Mutating a nanobody against a plant SAP domain-containing protein

The surface this nanobody covers is a mostly helical patch on a SAP domain-containing protein from a flowering plant (Magnoliopsida). It mixes nonpolar side chains with a few charged ones and extends to the end of the target chain.

Target sequence: MSFHSGENEEPNKTNKRAKQHAESAEVIDKVMDYAAKGKLGSLTIPELKMFLTTKKAKVGGKKEELIQRVTGLLT

Starting nanobody (VHH) sequence: EVQLQASGGGLVQAGGSLRLSCAASRSITVMYRMGWYRQAPGKQRELVASILFNGRASYPDSVKGRFAISRDNAENTVYLQMNSLKPEDTAVYYCNTRTIGGREFWGQGTQVTVSS

Predicted complex (target, then binder):
């Protein structure tokens, strides 16, 4: 029987997946909003990479390359 | 290039319901706005539902409370649930999408016919 109160176990995978999906959705919304305002440069590298990961795109390169890649996905 | 495929139309009696689907060839989470339009013979095409990237939906008064737009991001599909259908809802229904840059892509229409 799986125990909710296991002392040495980390949070269960269900809570981690829900948190990860919420974070991805928040980043997607933020990226779309910033793009609509012409402010992709104000996003952080982690935010740009998270967006690209959710779209199964490459995440390597300098910030300007990440911005160009995101722009290509959105236009 | 975005390709859109609308489906789910048909013949239904007044008071009935239909659910339209619009499958997109690309992720719909990169689209600024997706929408459903309809065009009856001799009339101009009109918007009947829209949904923004953040999930916010909007409807004209003529369908508010009867139509509901929704999306499934994992399936790249937008839906239009049409309830309490009236003969006046008879039209060809089109889905469209618009990018942040203002480019629009249109699907082929699906016929909805509501008989009295």
């Amino acid at each position: 029987m799986s125990f909710h109160s296991g002392e040495n176990e980390e949070p269960n995978k269900t809570n981690k997946r829900a948190k990860q999906h919420a974070e991805s959705a928040e980043v997607i919304d933020k990226v779309m909003d910033y793009a609509a305002k012409g402010k992709l440069g104000s996003l952080t590298i982690p935010e740009l990479k998270m967006f690209l990961t959710t779209k199964k795109a490459k995440v390597g390169g300098k910030k300007e390359e990440l911005i160009q890649r995101v722009t290509g996905l959105l236009t | 290039e975005v390709q859109l495929q609308a489906s789910g139309g048909g013949l239904v009696q007044a008071g009935g319901s239909l659910r339209l689907s619009c499958a997109a060839s690309r992720s719909i989470t990169v689209m600024y706005r997706m929408g459903w339009y309809r065009q009856a013979p001799g009339k101009q095409r009109e918007l009947v539902a829209s949904i923004l990237f953040n999930g916010r939906a909007s409807y004209p008064d003529s369908v508010k409370g009867r139509f509901a737009i929704s999306r499934d991001n994992a399936e790249n599909t937008v839906y239009l649930q049409m309830n309490s259908l009236k003969p006046e809802d008879t039209a060809v229904y089109y889905c469209n999408t618009r990018t942040i840059g203002g480019r629009e892509f249109w699907g082929q229409g699906t016929q909805v016919t509501v008989s009295s």

The patch includes target Ile28, Asp29, Met32, Ala35, Ala36, Lys55, Gly72, Leu73 and Leu74 in helices, and the terminal Thr75 just beyond them. Residues are numbered sequentially along each chain, not by an antibody scheme, and CDR1, CDR2 and CDR3 are the nanobody's binding loops. Every structure and outcome here comes from computational prediction, not from a binding measurement. Each step mutates the current lead, the highest-ranking design up to that point.

Step 1. Binder Tyr32 to Lys in CDR1, Phe53 to Met in CDR2 and Arg103 to Tyr in CDR3 together rank lower than the starting design. Neither version has a reliable position on the target, so the drop cannot be traced to a contact or to any one mutation.

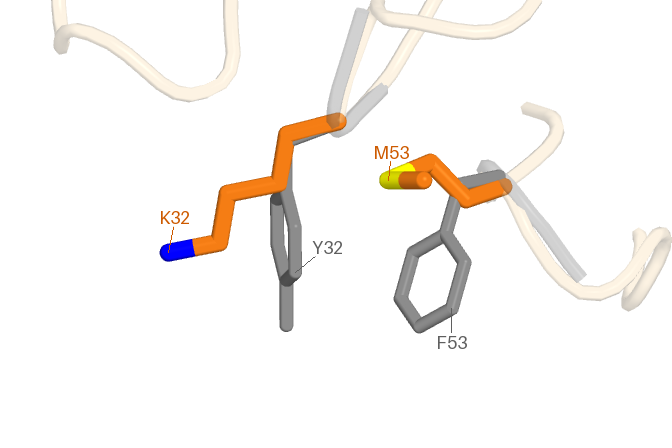
Phe53 to Met and Tyr32 to Lys, with the old binder laid onto the new pose, old side chains gray, new ones orange and no target residue (otherwise blue) close enough to draw. These views use one predicted model apiece and draw its polar contacts as dashes; the text counts only contacts that most of the models share.

Step 2. Binder Val30 to Tyr, in CDR1, is predicted to be harmful. A small branched side chain becomes a large aromatic one, but the placement is too uncertain to say what the ring meets.

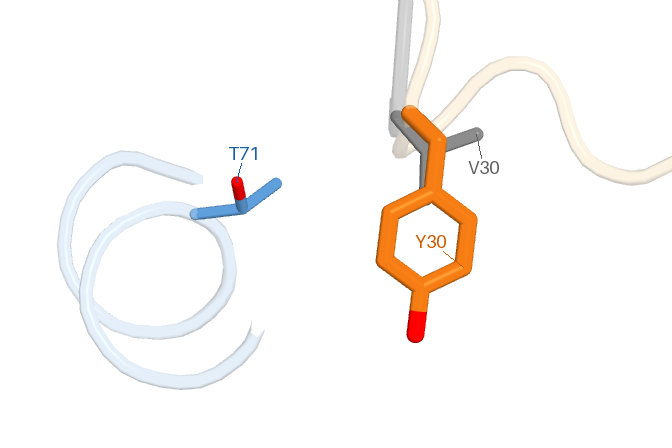
Val30 to Tyr near target Thr71, with the old binder laid onto the new pose.

Step 3. With Thr99 to Gln in CDR3, the nanobody is less likely to bind, by the model. Glutamine is polar like threonine, though longer and more flexible. No dependable contacts explain the loss.

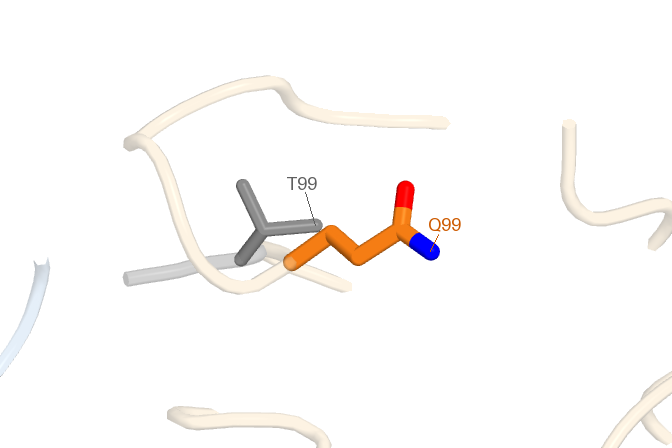
Thr99 to Gln, with the old binder laid onto the new pose and no target residue in range.

Step 4. Binder Tyr32 to Leu ranks lower. This CDR1 position loses its ring and hydroxyl, and the complex remains too uncertain to show whether either matters.

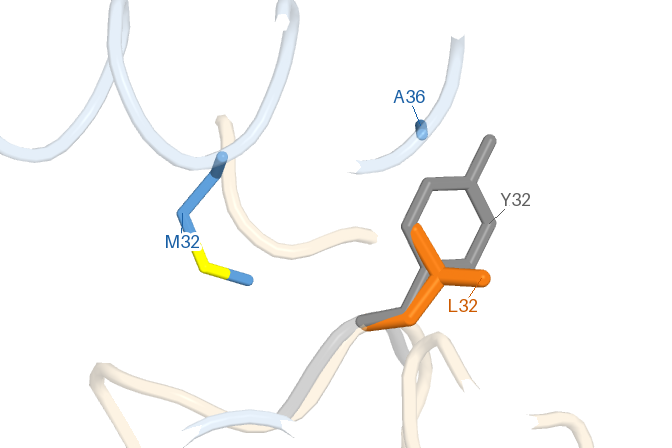
Tyr32 to Leu beside target Met32 and Ala36.

Step 5. The prediction for binder Phe53 to Asn is that it is harmful. A small polar amide replaces the hydrophobic CDR2 ring, and the nanobody still finds no clear place on the target.

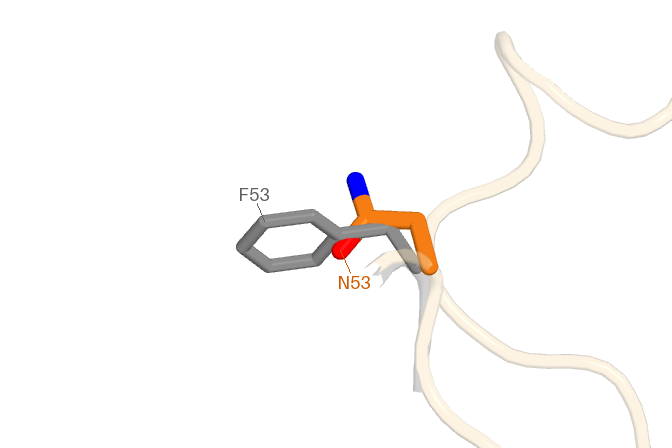
Phe53 to Asn, with the old binder laid onto the new pose and no target residue nearby.

Step 6. Binder Val30 to Leu is predicted to be harmless, ranking about level with the current lead. The extra carbon preserves the nonpolar character without settling the pose, and the mutation is not kept.

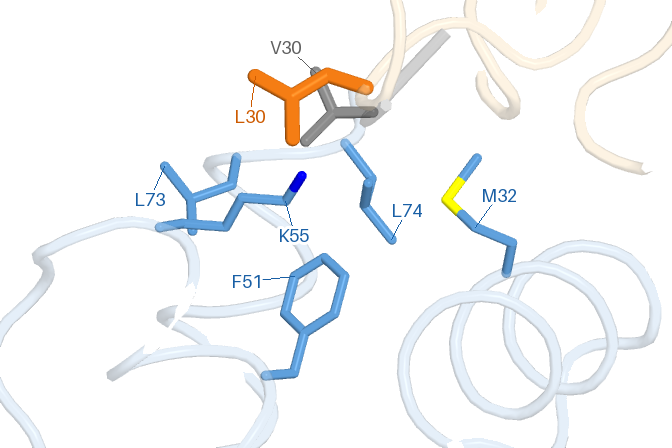
Val30 to Leu among target Met32, Phe51, Lys55, Leu73 and Leu74.

Step 7. Changing binder Ser27 to Ile in CDR1 lowers the ranking. A small hydroxyl-bearing side chain gives way to a branched hydrocarbon, with no trustworthy interface to interpret.

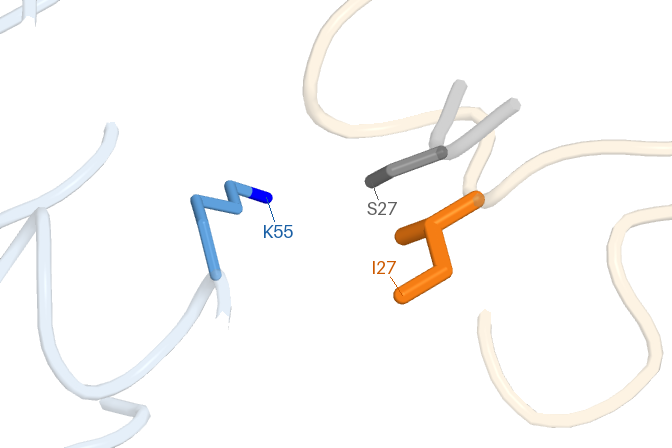
Ser27 to Ile near target Lys55.

Step 8. Binder Arg26 to Gly makes binding less likely, by the model. It removes a positive charge and may loosen CDR1, though the uncertain poses cannot establish either as the cause.

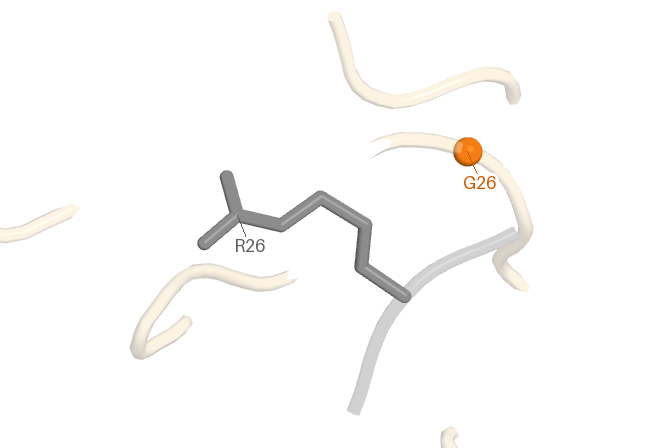
Arg26 to Gly, with the old binder laid onto the new pose and no target residue close enough to show.

Step 9. Binder Ser27 to Tyr, Val30 to Phe and Arg103 to Asn are predicted to be harmful as a set. CDR1 gains aromatic bulk and CDR3 loses a charge, but the docking stays unresolved. The starting design is still the current lead.

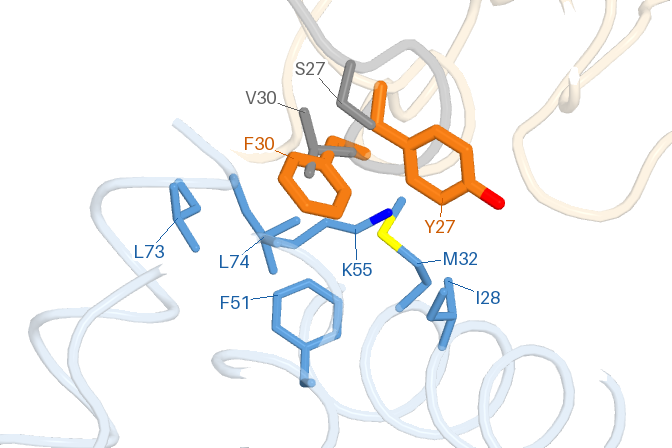
Val30 to Phe and Ser27 to Tyr with target Ile28, Met32, Phe51, Lys55, Leu73 and Leu74.

Step 10. Binder Val30 to Thr, Phe53 to Tyr and Ile100 to Val together rank higher, and all three are carried forward. A credible pose now appears. In CDR1, Thr30 rests against target Lys55 and Leu73 and hydrogen-bonds to the Leu73 backbone. In CDR2, Tyr53 lies across target Ile28, Asp29 and Met32 and hydrogen-bonds to Asp29. In CDR3, Val100 covers target Ala35 and Ala36. Threonine and tyrosine roughly keep the old shapes while introducing hydroxyls, which plausibly helps fix the orientation, but no single mutation can take the credit.

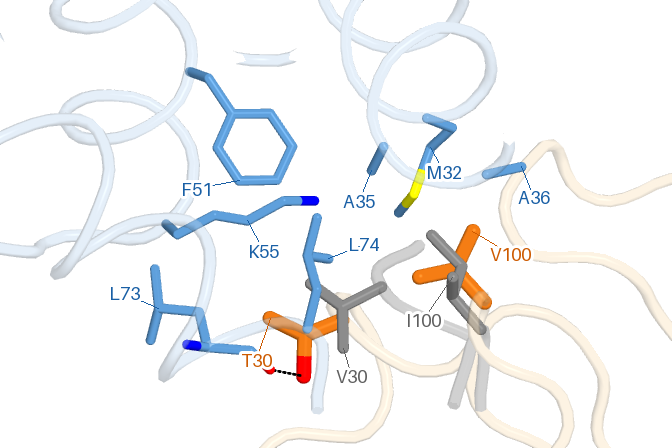
Ile100 to Val and Val30 to Thr with target Met32, Ala35, Ala36, Phe51, Lys55, Leu73 and Leu74.

Step 11. Binder Asn54 to Tyr, in CDR2, is predicted to be harmful. The asparagine only grazes target Asp29, yet with tyrosine the pose becomes unreliable. A large ring may be hard to accommodate beside binder Tyr53, and Asn54 stays.

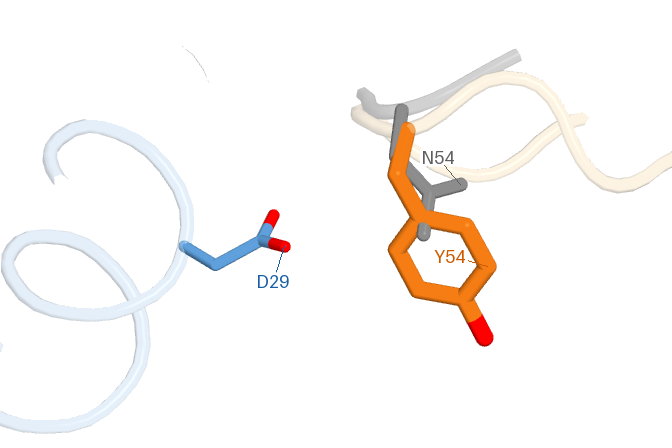
Asn54 to Tyr near target Asp29, with the variant laid onto the earlier design's pose.

Step 12. Binder Thr99 to Asn is predicted to be helpful and joins the current lead. Where threonine leans on target Thr75, asparagine hydrogen-bonds to its backbone. Binder Arg26 loses its own bond to that backbone, while binder Thr30 and Val100 both gain contact with target Leu74. The short amide may seat the loops better around the target's end. Glutamine ranks lower in step 3, but in a different background, so length alone may not explain the contrast.

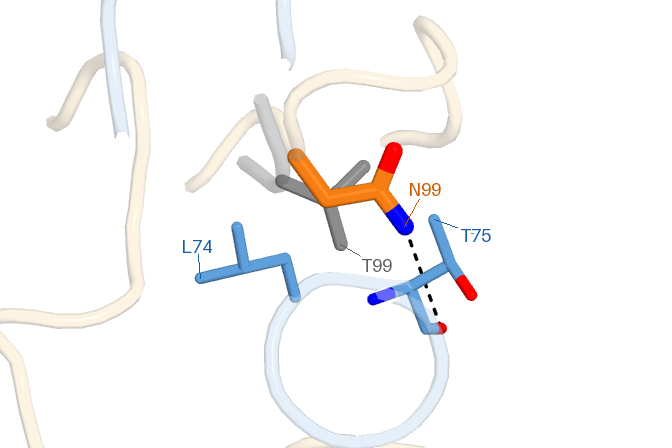
Thr99 to Asn beside target Leu74 and Thr75.

Step 13. Binder Thr30 to Leu ranks lower than the current lead. Both side chains touch target Lys55 and Leu74 in these models, so the contacts do not explain the difference. Threonine is retained.

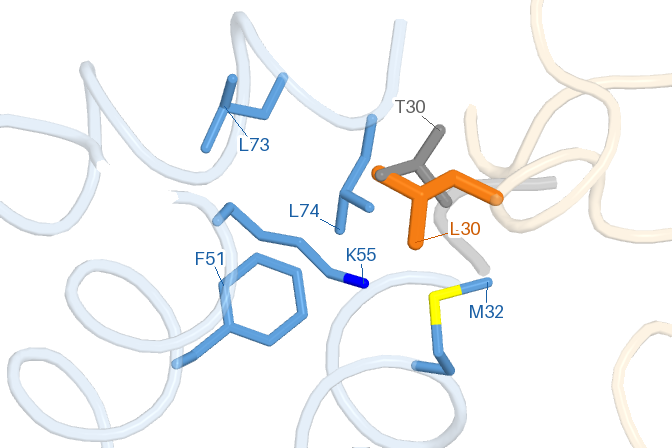
Thr30 to Leu among target Met32, Phe51, Lys55, Leu73 and Leu74.

Step 14. After binder Tyr53 to Gln, the design is far less likely to bind, by the model. The current lead's tyrosine sits against target Asp29, Met32 and Asp33, whereas the variant has no dependable placement. Glutamine can form hydrogen bonds, which suggests that polarity cannot substitute for the ring's broad face.

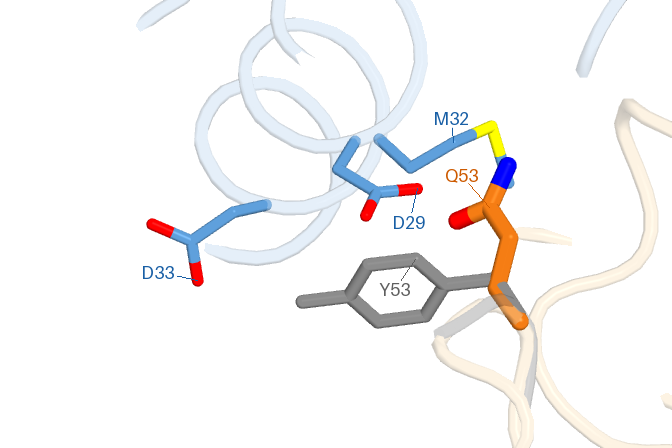
Tyr53 to Gln with target Asp29, Met32 and Asp33, the variant laid onto the earlier design's pose.

Step 15. Binder Gly101 to Leu, in CDR3, ranks far higher and is carried forward. Glycine hardly reaches target Thr75, while leucine packs against it. The added nonpolar surface probably helps cover the target's end, and replacing glycine may also stiffen the loop.

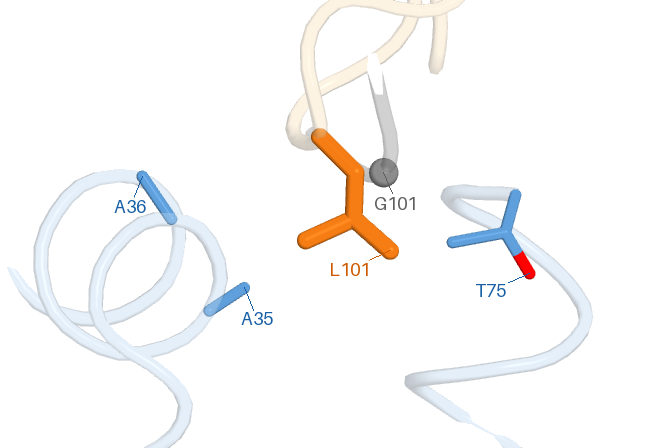
Gly101 to Leu with target Ala35, Ala36 and Thr75.

Step 16. Binder Tyr53 to Trp is predicted to be very harmful. Tryptophan still hydrogen-bonds to target Asp29 and touches Met32, but loses the packing against Ile28 and Asp29. Elsewhere, binder Val100 loses contact with target Met32 and Ala36, and binder Tyr32 now meets Ala36. The larger ring seems to shift the whole interface, so tyrosine stays.

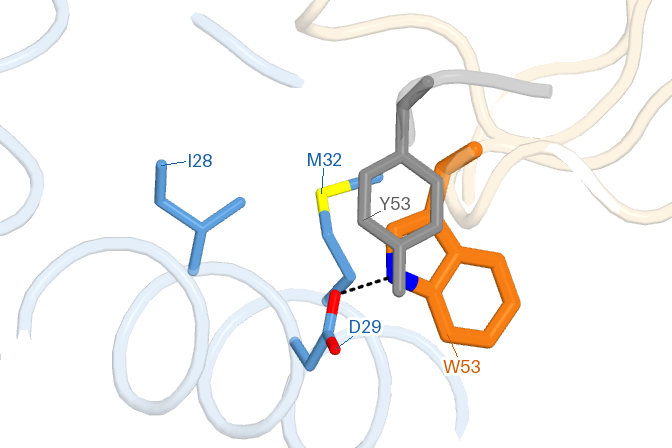
Tyr53 to Trp against target Ile28, Asp29 and Met32.

Step 17. With Thr30 to Ile, the nanobody ranks lower. In the current lead, threonine again contacts target Lys55 and Leu73 and hydrogen-bonds to the Leu73 backbone. Isoleucine touches Lys55 and Leu74, and its side chain cannot make that bond. This may contribute, although leucine loses in step 13 with no such bond at stake, so size may matter too.

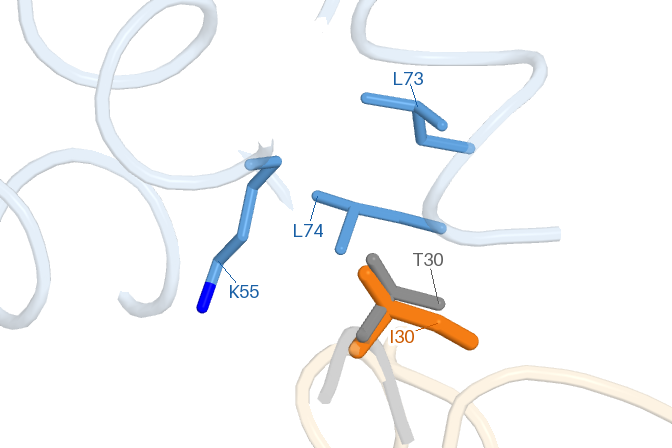
Thr30 to Ile beside target Lys55, Leu73 and Leu74.

Step 18. Binder Arg26 to Lys, Tyr53 to Asp and Leu101 to Phe together make binding far less likely, by the model. Beforehand, Arg26 hydrogen-bonds to the target Gly72 backbone, Tyr53 engages target Ile28, Asp29 and Met32, and Leu101 covers target Thr75. Afterward, the nanobody cannot be placed with confidence. An aspartate facing target Asp29 could be repelled, but the three effects cannot be separated.

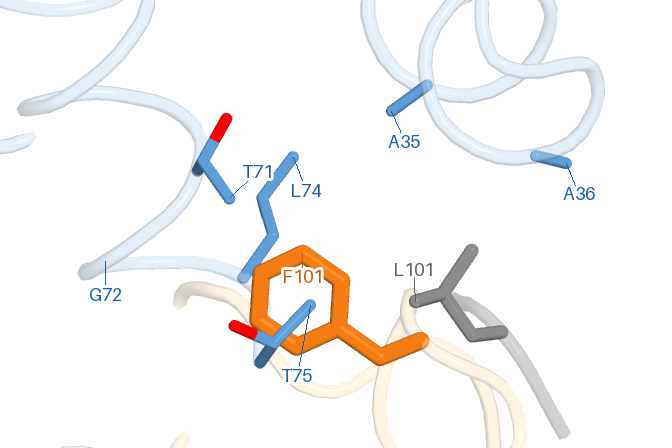
Leu101 to Phe with target Ala35, Ala36, Thr71, Gly72, Leu74 and Thr75, the variant laid onto the earlier design's pose.

The best design overall is the one from step 15, carrying Val30 to Thr, Phe53 to Tyr, Thr99 to Asn, Ile100 to Val and Gly101 to Leu. It ranks far higher than the start, and its interface is predicted with moderate confidence.

Final nanobody sequence: EVQLQASGGGLVQAGGSLRLSCAASRSITTMYRMGWYRQAPGKQRELVASILYNGRASYPDSVKGRFAISRDNAENTVYLQMNSLKPEDTAVYYCNTRNVLGREFWGQGTQVTVSS

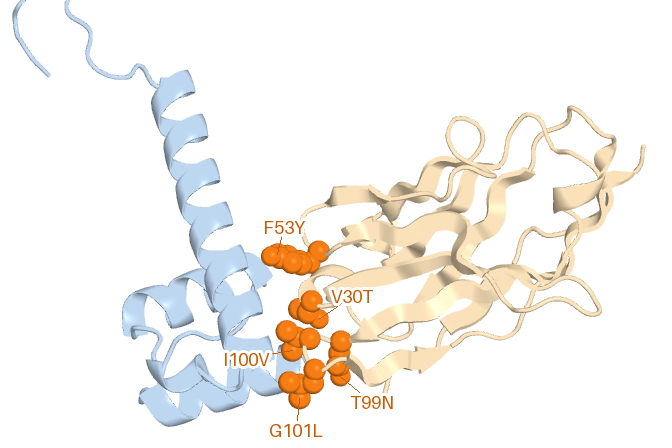
The whole final complex, with the target pale blue, the binder pale orange and side chains that differ from the start as orange spheres.

Against this target, the predictions favor a binder that pairs close packing with well-placed hydrogen bonds from all three loops. In CDR2, they favor tyrosine at position 53, packed against target Ile28 and Met32 and bonded to Asp29. In CDR1, they favor a small, polar threonine at 30 beside target Lys55 and Leu73. It is accompanied by bonds from binder Arg26 to the target Gly72 backbone and from the binder Thr29 backbone to target Lys55. In CDR3, they favor a short amide at 99 and leucine at 101 near target Thr75. A compact valine at 100 covers target Met32, Ala35 and Ala36, though that mutation is never tested alone. The changes to avoid, by the model, are larger hydrophobic replacements for Thr30, a bulky tyrosine at 54 and, above all, removing or enlarging the ring of Tyr53.